# Mutational analysis of a minibinder against a colicin D immunity protein domain

The target is a colicin D immunity protein domain-containing protein, possibly a single domain of it.

Target sequence: MAAAWAAFDESLRMQNGFDEELYVSFKQSLQACTDAWATLDAIPRLGVNILVDVFAATEANADLYEGESADRVMEAAYELHNLIGECVALS

Starting binder sequence: PSKEFEKASKDLLESGTESALENFLKEMKKEYPNAYKVLMKELKENPPTAKGSQKVLDAMVKELKDEDPDALNIVVPVLAPIIPILL

All structures and binding outcomes described here are computational predictions, and none comes from an assay.

## 1. L13R and S15R

Both mutations lie in binder helix 1, where L13 makes no stable target contact and S15 grazes target R45. The variant is predicted to be advantageous and becomes the parent sequence. Neither arginine adds a contact, and binder P48 loses its packing against target A4, so the contacts leave the gain unexplained.

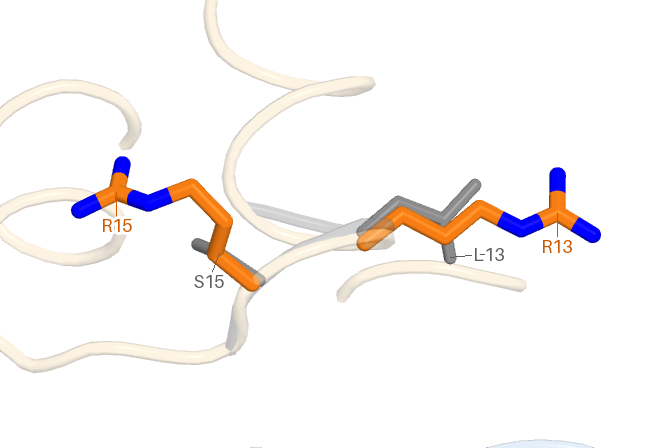
S15R and L13R, with old side chains gray and new ones orange; target residues, blue in other close-ups, are too distant to appear. Only one of the repeated predictions is pictured each time, with dashes for its possible hydrogen bonds; the discussion ignores those that don't recur across predictions.

## 2. P48N and L87K

Binder loop residues P48 and L87 form backbone hydrogen bonds with target S29 and M1, respectively. Replacing them is predicted to be severely damaging. Both bonds persist and N48 adds one to target S25, but binder G16 and T17 lose their contacts with target R45, which may outweigh the local gain.

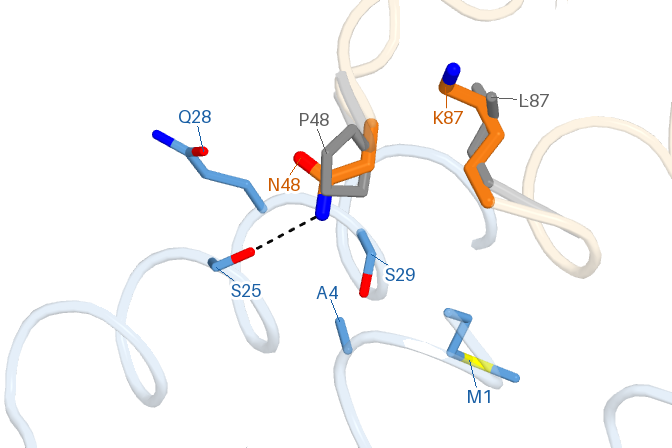
P48N and L87K with target M1, A4, S25, Q28 and S29.

## 3. A50L, I82L and I85V

A50, in binder helix 4, rests against target A32. In helix 5, I82 meets target P44, while I85 contacts target W37, P44, L46 and G47. The combination is predicted to be strongly damaging. L50 packs against target D35 instead, L82 adds target L46, and V85 loses P44 and L46. Binder G16 and T17 again release target R45. The shorter valine may underfill its site, although its effect is not isolated.

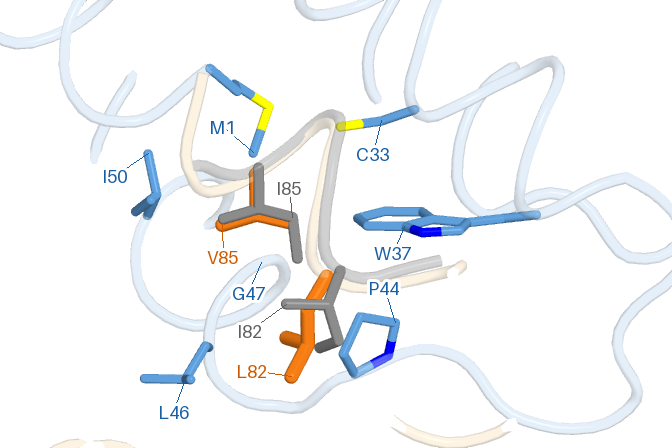
I85V and I82L with target W37, P44, L46 and G47.

## 4. T49F and I82L

Binder loop residue T49 lies against target Q28, and I82 against target P44. These mutations are predicted to be highly damaging. The new residues keep the same partners, but binder G16 loses its backbone bonds to target R45 and L46, and T17 leaves R45, suggesting a shift in how the binder sits.

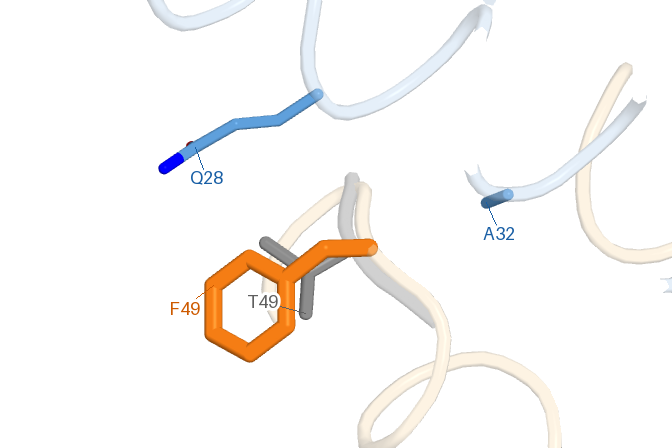
T49F beside target Q28 and A32.

## 5. P48N, I85Y and L87F

Through their backbones, binder P48 bonds to target S29, I85 to target M1 and A2, and L87 to M1. The variant is predicted to be severely damaging, and no reliable binding geometry emerges. Tyrosine may be too large for the site beside target G47, though the other mutations could contribute.

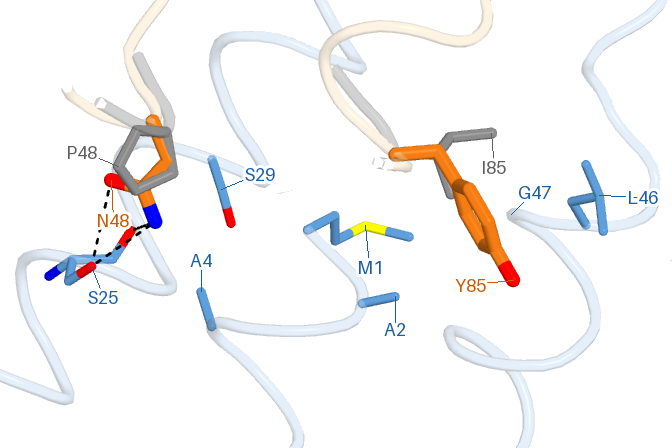
I85Y and P48N with target M1, A2, S29, L46 and G47.

## 6. G16L, P81Y and P84V

Binder loop residue G16 bonds to the backbone of target R45 and L46. In helix 5, P81 contacts target W37, L40 and P44, and P84 contacts target M1, A32 and C33. Changing all three is predicted to be strongly damaging and leaves the binder's placement uncertain. Glycine and proline have unusual backbone preferences, so their replacement may distort both contact regions.

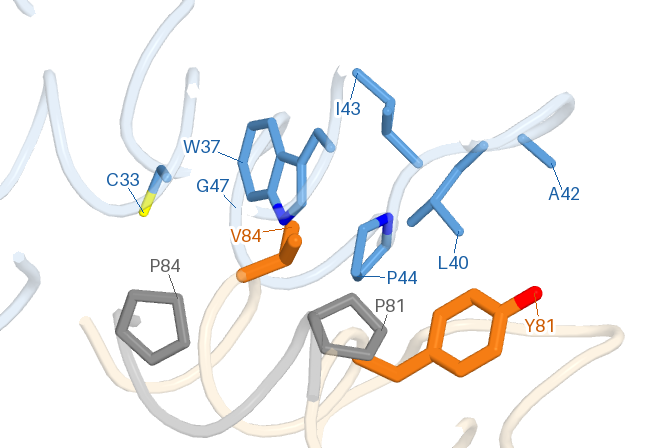
P81Y and P84V laid onto the parent's pose, near target C33, W37, L40 and P44.

## 7. R15D and G16D

Binder R15 brushes target R45, next to the backbone bonds made by G16. Two aspartates here are predicted to be damaging. Both form salt bridges with R45, but binder T17 loses that residue and I82 moves from target P44 to L46. Charge pairing apparently fails to compensate for the rearrangement.

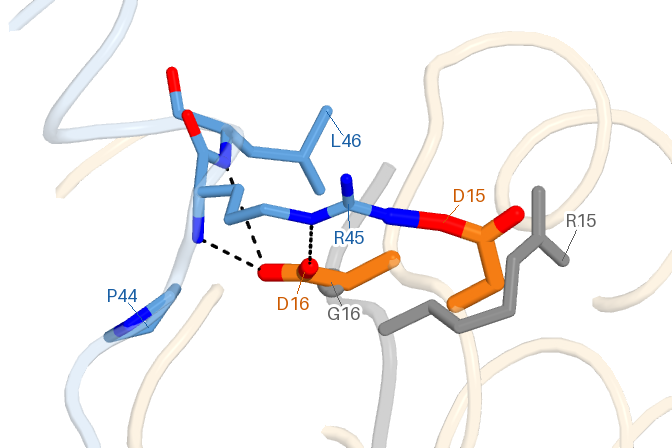
G16D and R15D with target P44, R45 and L46.

## 8. R15S, L72E and V78I

Binder R15 lightly touches target R45, whereas L72 and V78 in helix 5 have no lasting target contact. This set is predicted to be damaging. The contacts are unchanged and offer no explanation; the cost may come from undoing S15R or disturbing the binder's own packing.

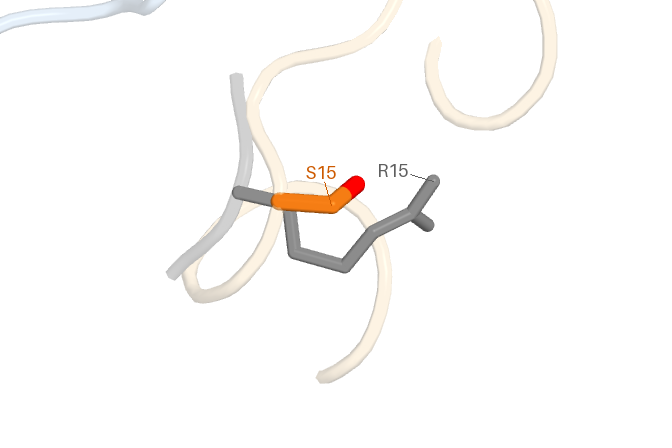
R15S, with no target residue near enough to show.

## 9. R15T, T17S and L21V

Binder R15 grazes target R45, loop residue T17 packs against it, and L21 in helix 2 leans on target L46. Together the mutations are predicted to be advantageous, and all enter the parent sequence. T15 gains a backbone hydrogen bond with R45, while S17 and V21 make only marginal contact. Smaller side chains may let the two backbones approach more closely.

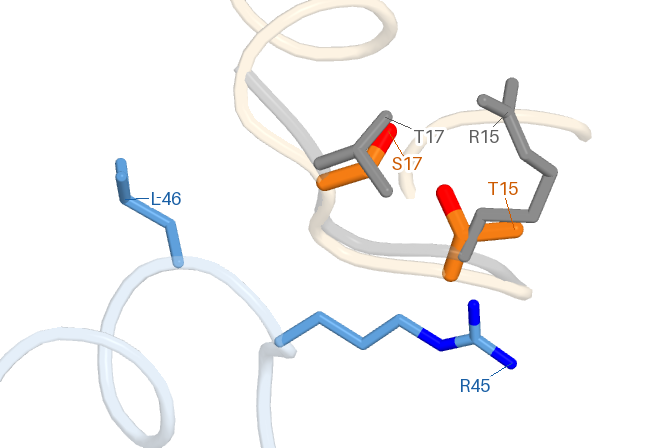
T17S and R15T beside target R45 and L46.

## 10. A50G, S53A and P84I

All three binder residues touch target A32, with S53 in helix 4 doing so only faintly. Their replacement is predicted to be severely damaging, and the complex cannot be modelled with confidence. Glycine may loosen helix 4, or isoleucine may fit poorly in the proline's place.

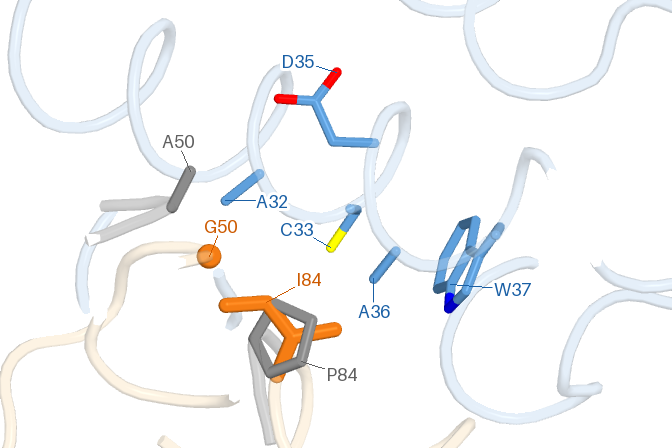
P84I and A50G with target A32, C33, D35, A36 and W37.

## 11. E18F, S53I and P84I

E18, in binder helix 2, lies against target L46, while S53 and P84 adjoin target A32. This variant is predicted to be highly damaging. No dependable pose remains. The recurrence of P84I casts suspicion on that mutation without isolating it.

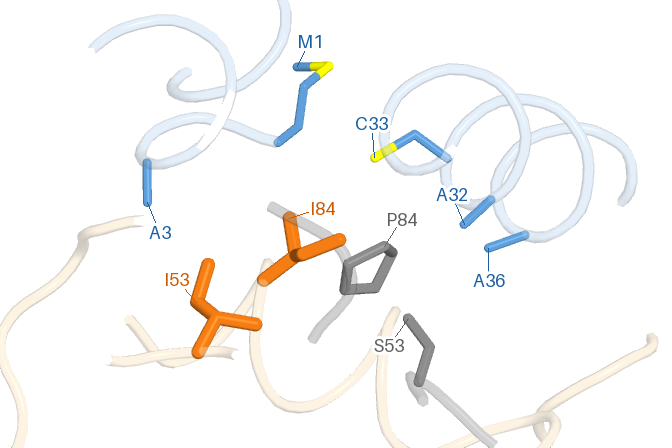
P84I and S53I with target M1, A3, A32, C33 and A36.

## 12. K62G and A80M

K62, in binder helix 4, has no stable target contact, and A80 in helix 5 skims target A36. The pair is predicted to be tolerated, with essentially no change, and is not retained. M80 also reaches target L40, probably too lightly to matter.

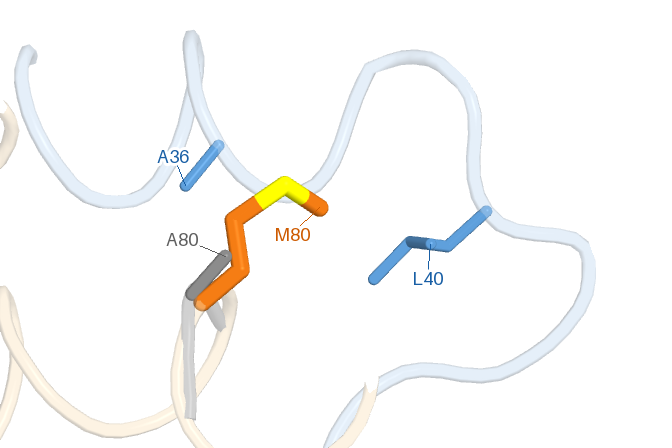
A80M beside target A36 and L40.

## 13. E18A, V21M and L87F

Binder E18 packs against target L46, V21 grazes it, and L87 brushes target M1 and A3. The mutations are predicted to be strongly damaging. M21 takes over L46 from residue 18, and F87 forms backbone bonds with target M1, A2 and A3. Binder T15 and G16, however, trade their bonds to the target's R45–L46 backbone for bonds to target N49, while binder E14 engages R45. This slippage plausibly explains the loss.

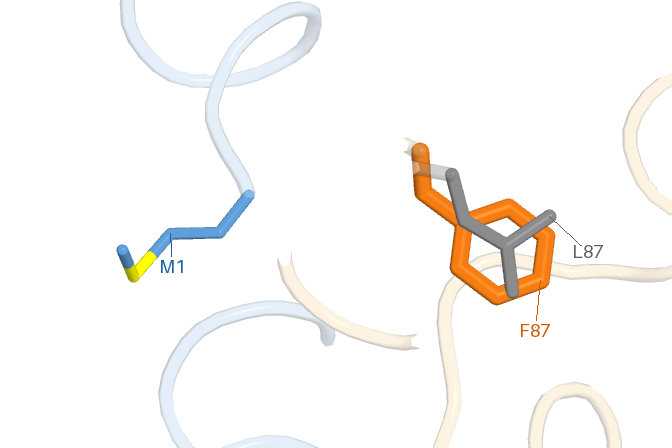
L87F beside target M1.

## 14. T15V and S53V

Binder T15 bonds to the backbone of target R45, and S53 just reaches target A32. Valine at both positions is predicted to be damaging. Those contacts survive and binder P84 gains target A36, but binder A50 loses A32, perhaps because the branched V53 crowds it.

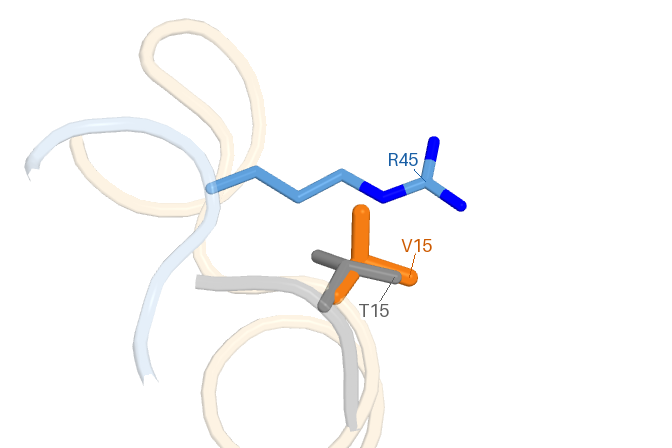
T15V beside target R45.

## 15. T15I, E18D, A50R and L87H

These binder positions contact target R45, L46, A32 and, weakly, M1 and A3, respectively. The variant is predicted to be severely damaging, with no trustworthy docking arrangement. Arginine may be too bulky for position 50, but four simultaneous mutations obscure the cause.

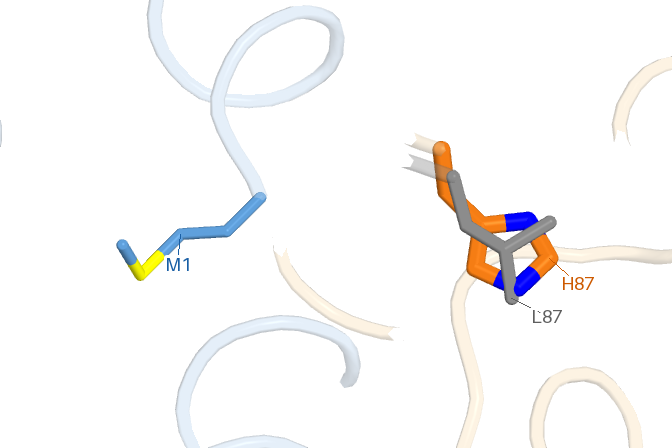
L87H beside target M1.

## 16. A8L, S9A, A80M and L87I

A8 and S9 in binder helix 1 lack stable target contacts; A80 skims target A36, and L87 target M1 and A3. The combination is predicted to be advantageous and becomes the parent sequence. M80 lightly touches target A36 and L40, and I87 only M1. Since A80M was neutral alongside K62G, the benefit may lie elsewhere, possibly in helix-favoring L8 and A9, which remain off the interface.

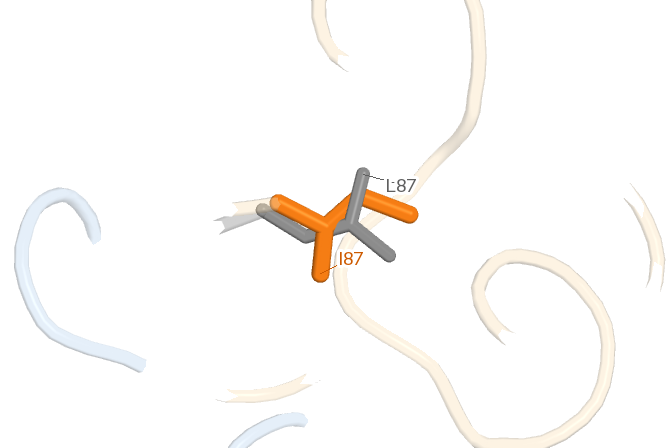
L87I, with no target residue near enough to show.

## 17. V21Y and P84E

Binder V21 grazes target L46, and P84 sits against target A32 and C33. Mutating both is predicted to be highly damaging, and the binding mode becomes uncertain. Glutamate would bring charge to a largely nonpolar patch, although the bulky tyrosine may also interfere.

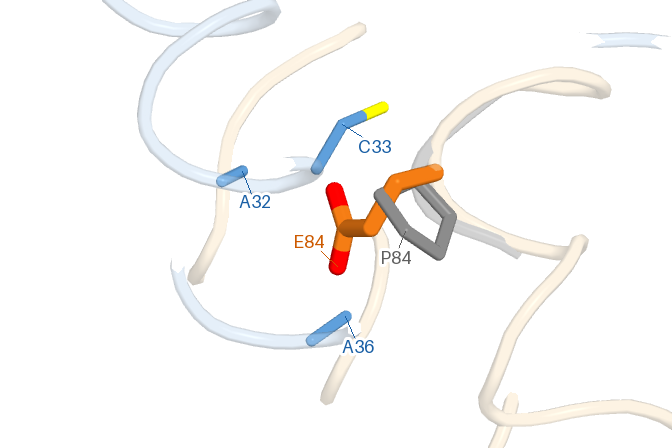
P84E with target A32, C33 and A36.

## 18. M80L and P84A

Binder M80 brushes target A36 and L40, one helical turn from the contact of P84 with target A32 and C33. The variant is predicted to be severely damaging and yields no reliable pose. Alanine is small and nonpolar, which suggests that proline's ring shape itself matters, though M80L is not tested separately.

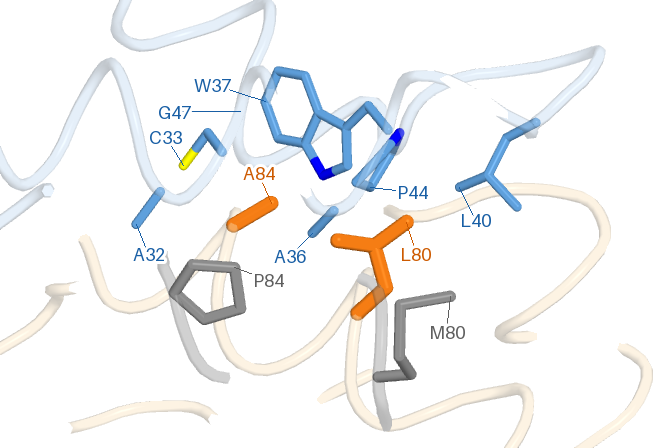
P84A and M80L laid onto the parent's pose, near target A32, C33, A36 and L40.

## The final design and what the target favors

Variant 16 is the best design, and its predicted binding is far better than that of the starting binder. It carries A8L, S9A, L13R, S15T, T17S, L21V, A80M and L87I, and its interface is modelled with confidence.

Final sequence: PSKEFEKLAKDLRETGSESAVENFLKEMKKEYPNAYKVLMKELKENPPTAKGSQKVLDAMVKELKDEDPDALNIVVPVLMPIIPILI

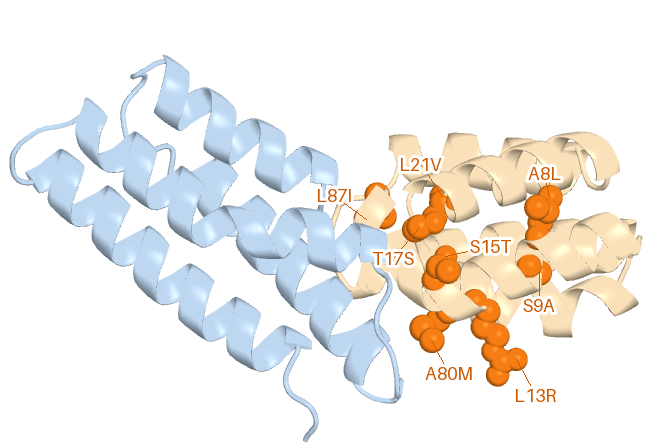
The final complex, with the target pale blue, the binder pale orange and side chains that differ from the start as orange spheres.

The predictions favor a binder whose backbone pairs with target R45 and L46. Threonine at binder position 15 and glycine at 16 provide this, accompanied by small residues at 17 and 21 and by E18 lying against L46. Binder P48, T49 and A50 meet target S29, Q28 and A32, where compact side chains appear preferable.

In binder helix 5, the predictions favor closely fitting nonpolar residues: P81 at target W37, L40 and P44, I82 at P44, P84 at target A32 and C33, and I85 among target W37, P44, L46 and G47. The backbones of P84 and I85 also hold the target's N-terminus.

The predictions argue against replacing binder P84, since every variant lacking it loses a reliable pose, albeit always alongside other mutations. They also disfavor added bulk near target A32, and new salt bridges or hydrogen bonds gained at the expense of the backbone pairing with target R45 and L46.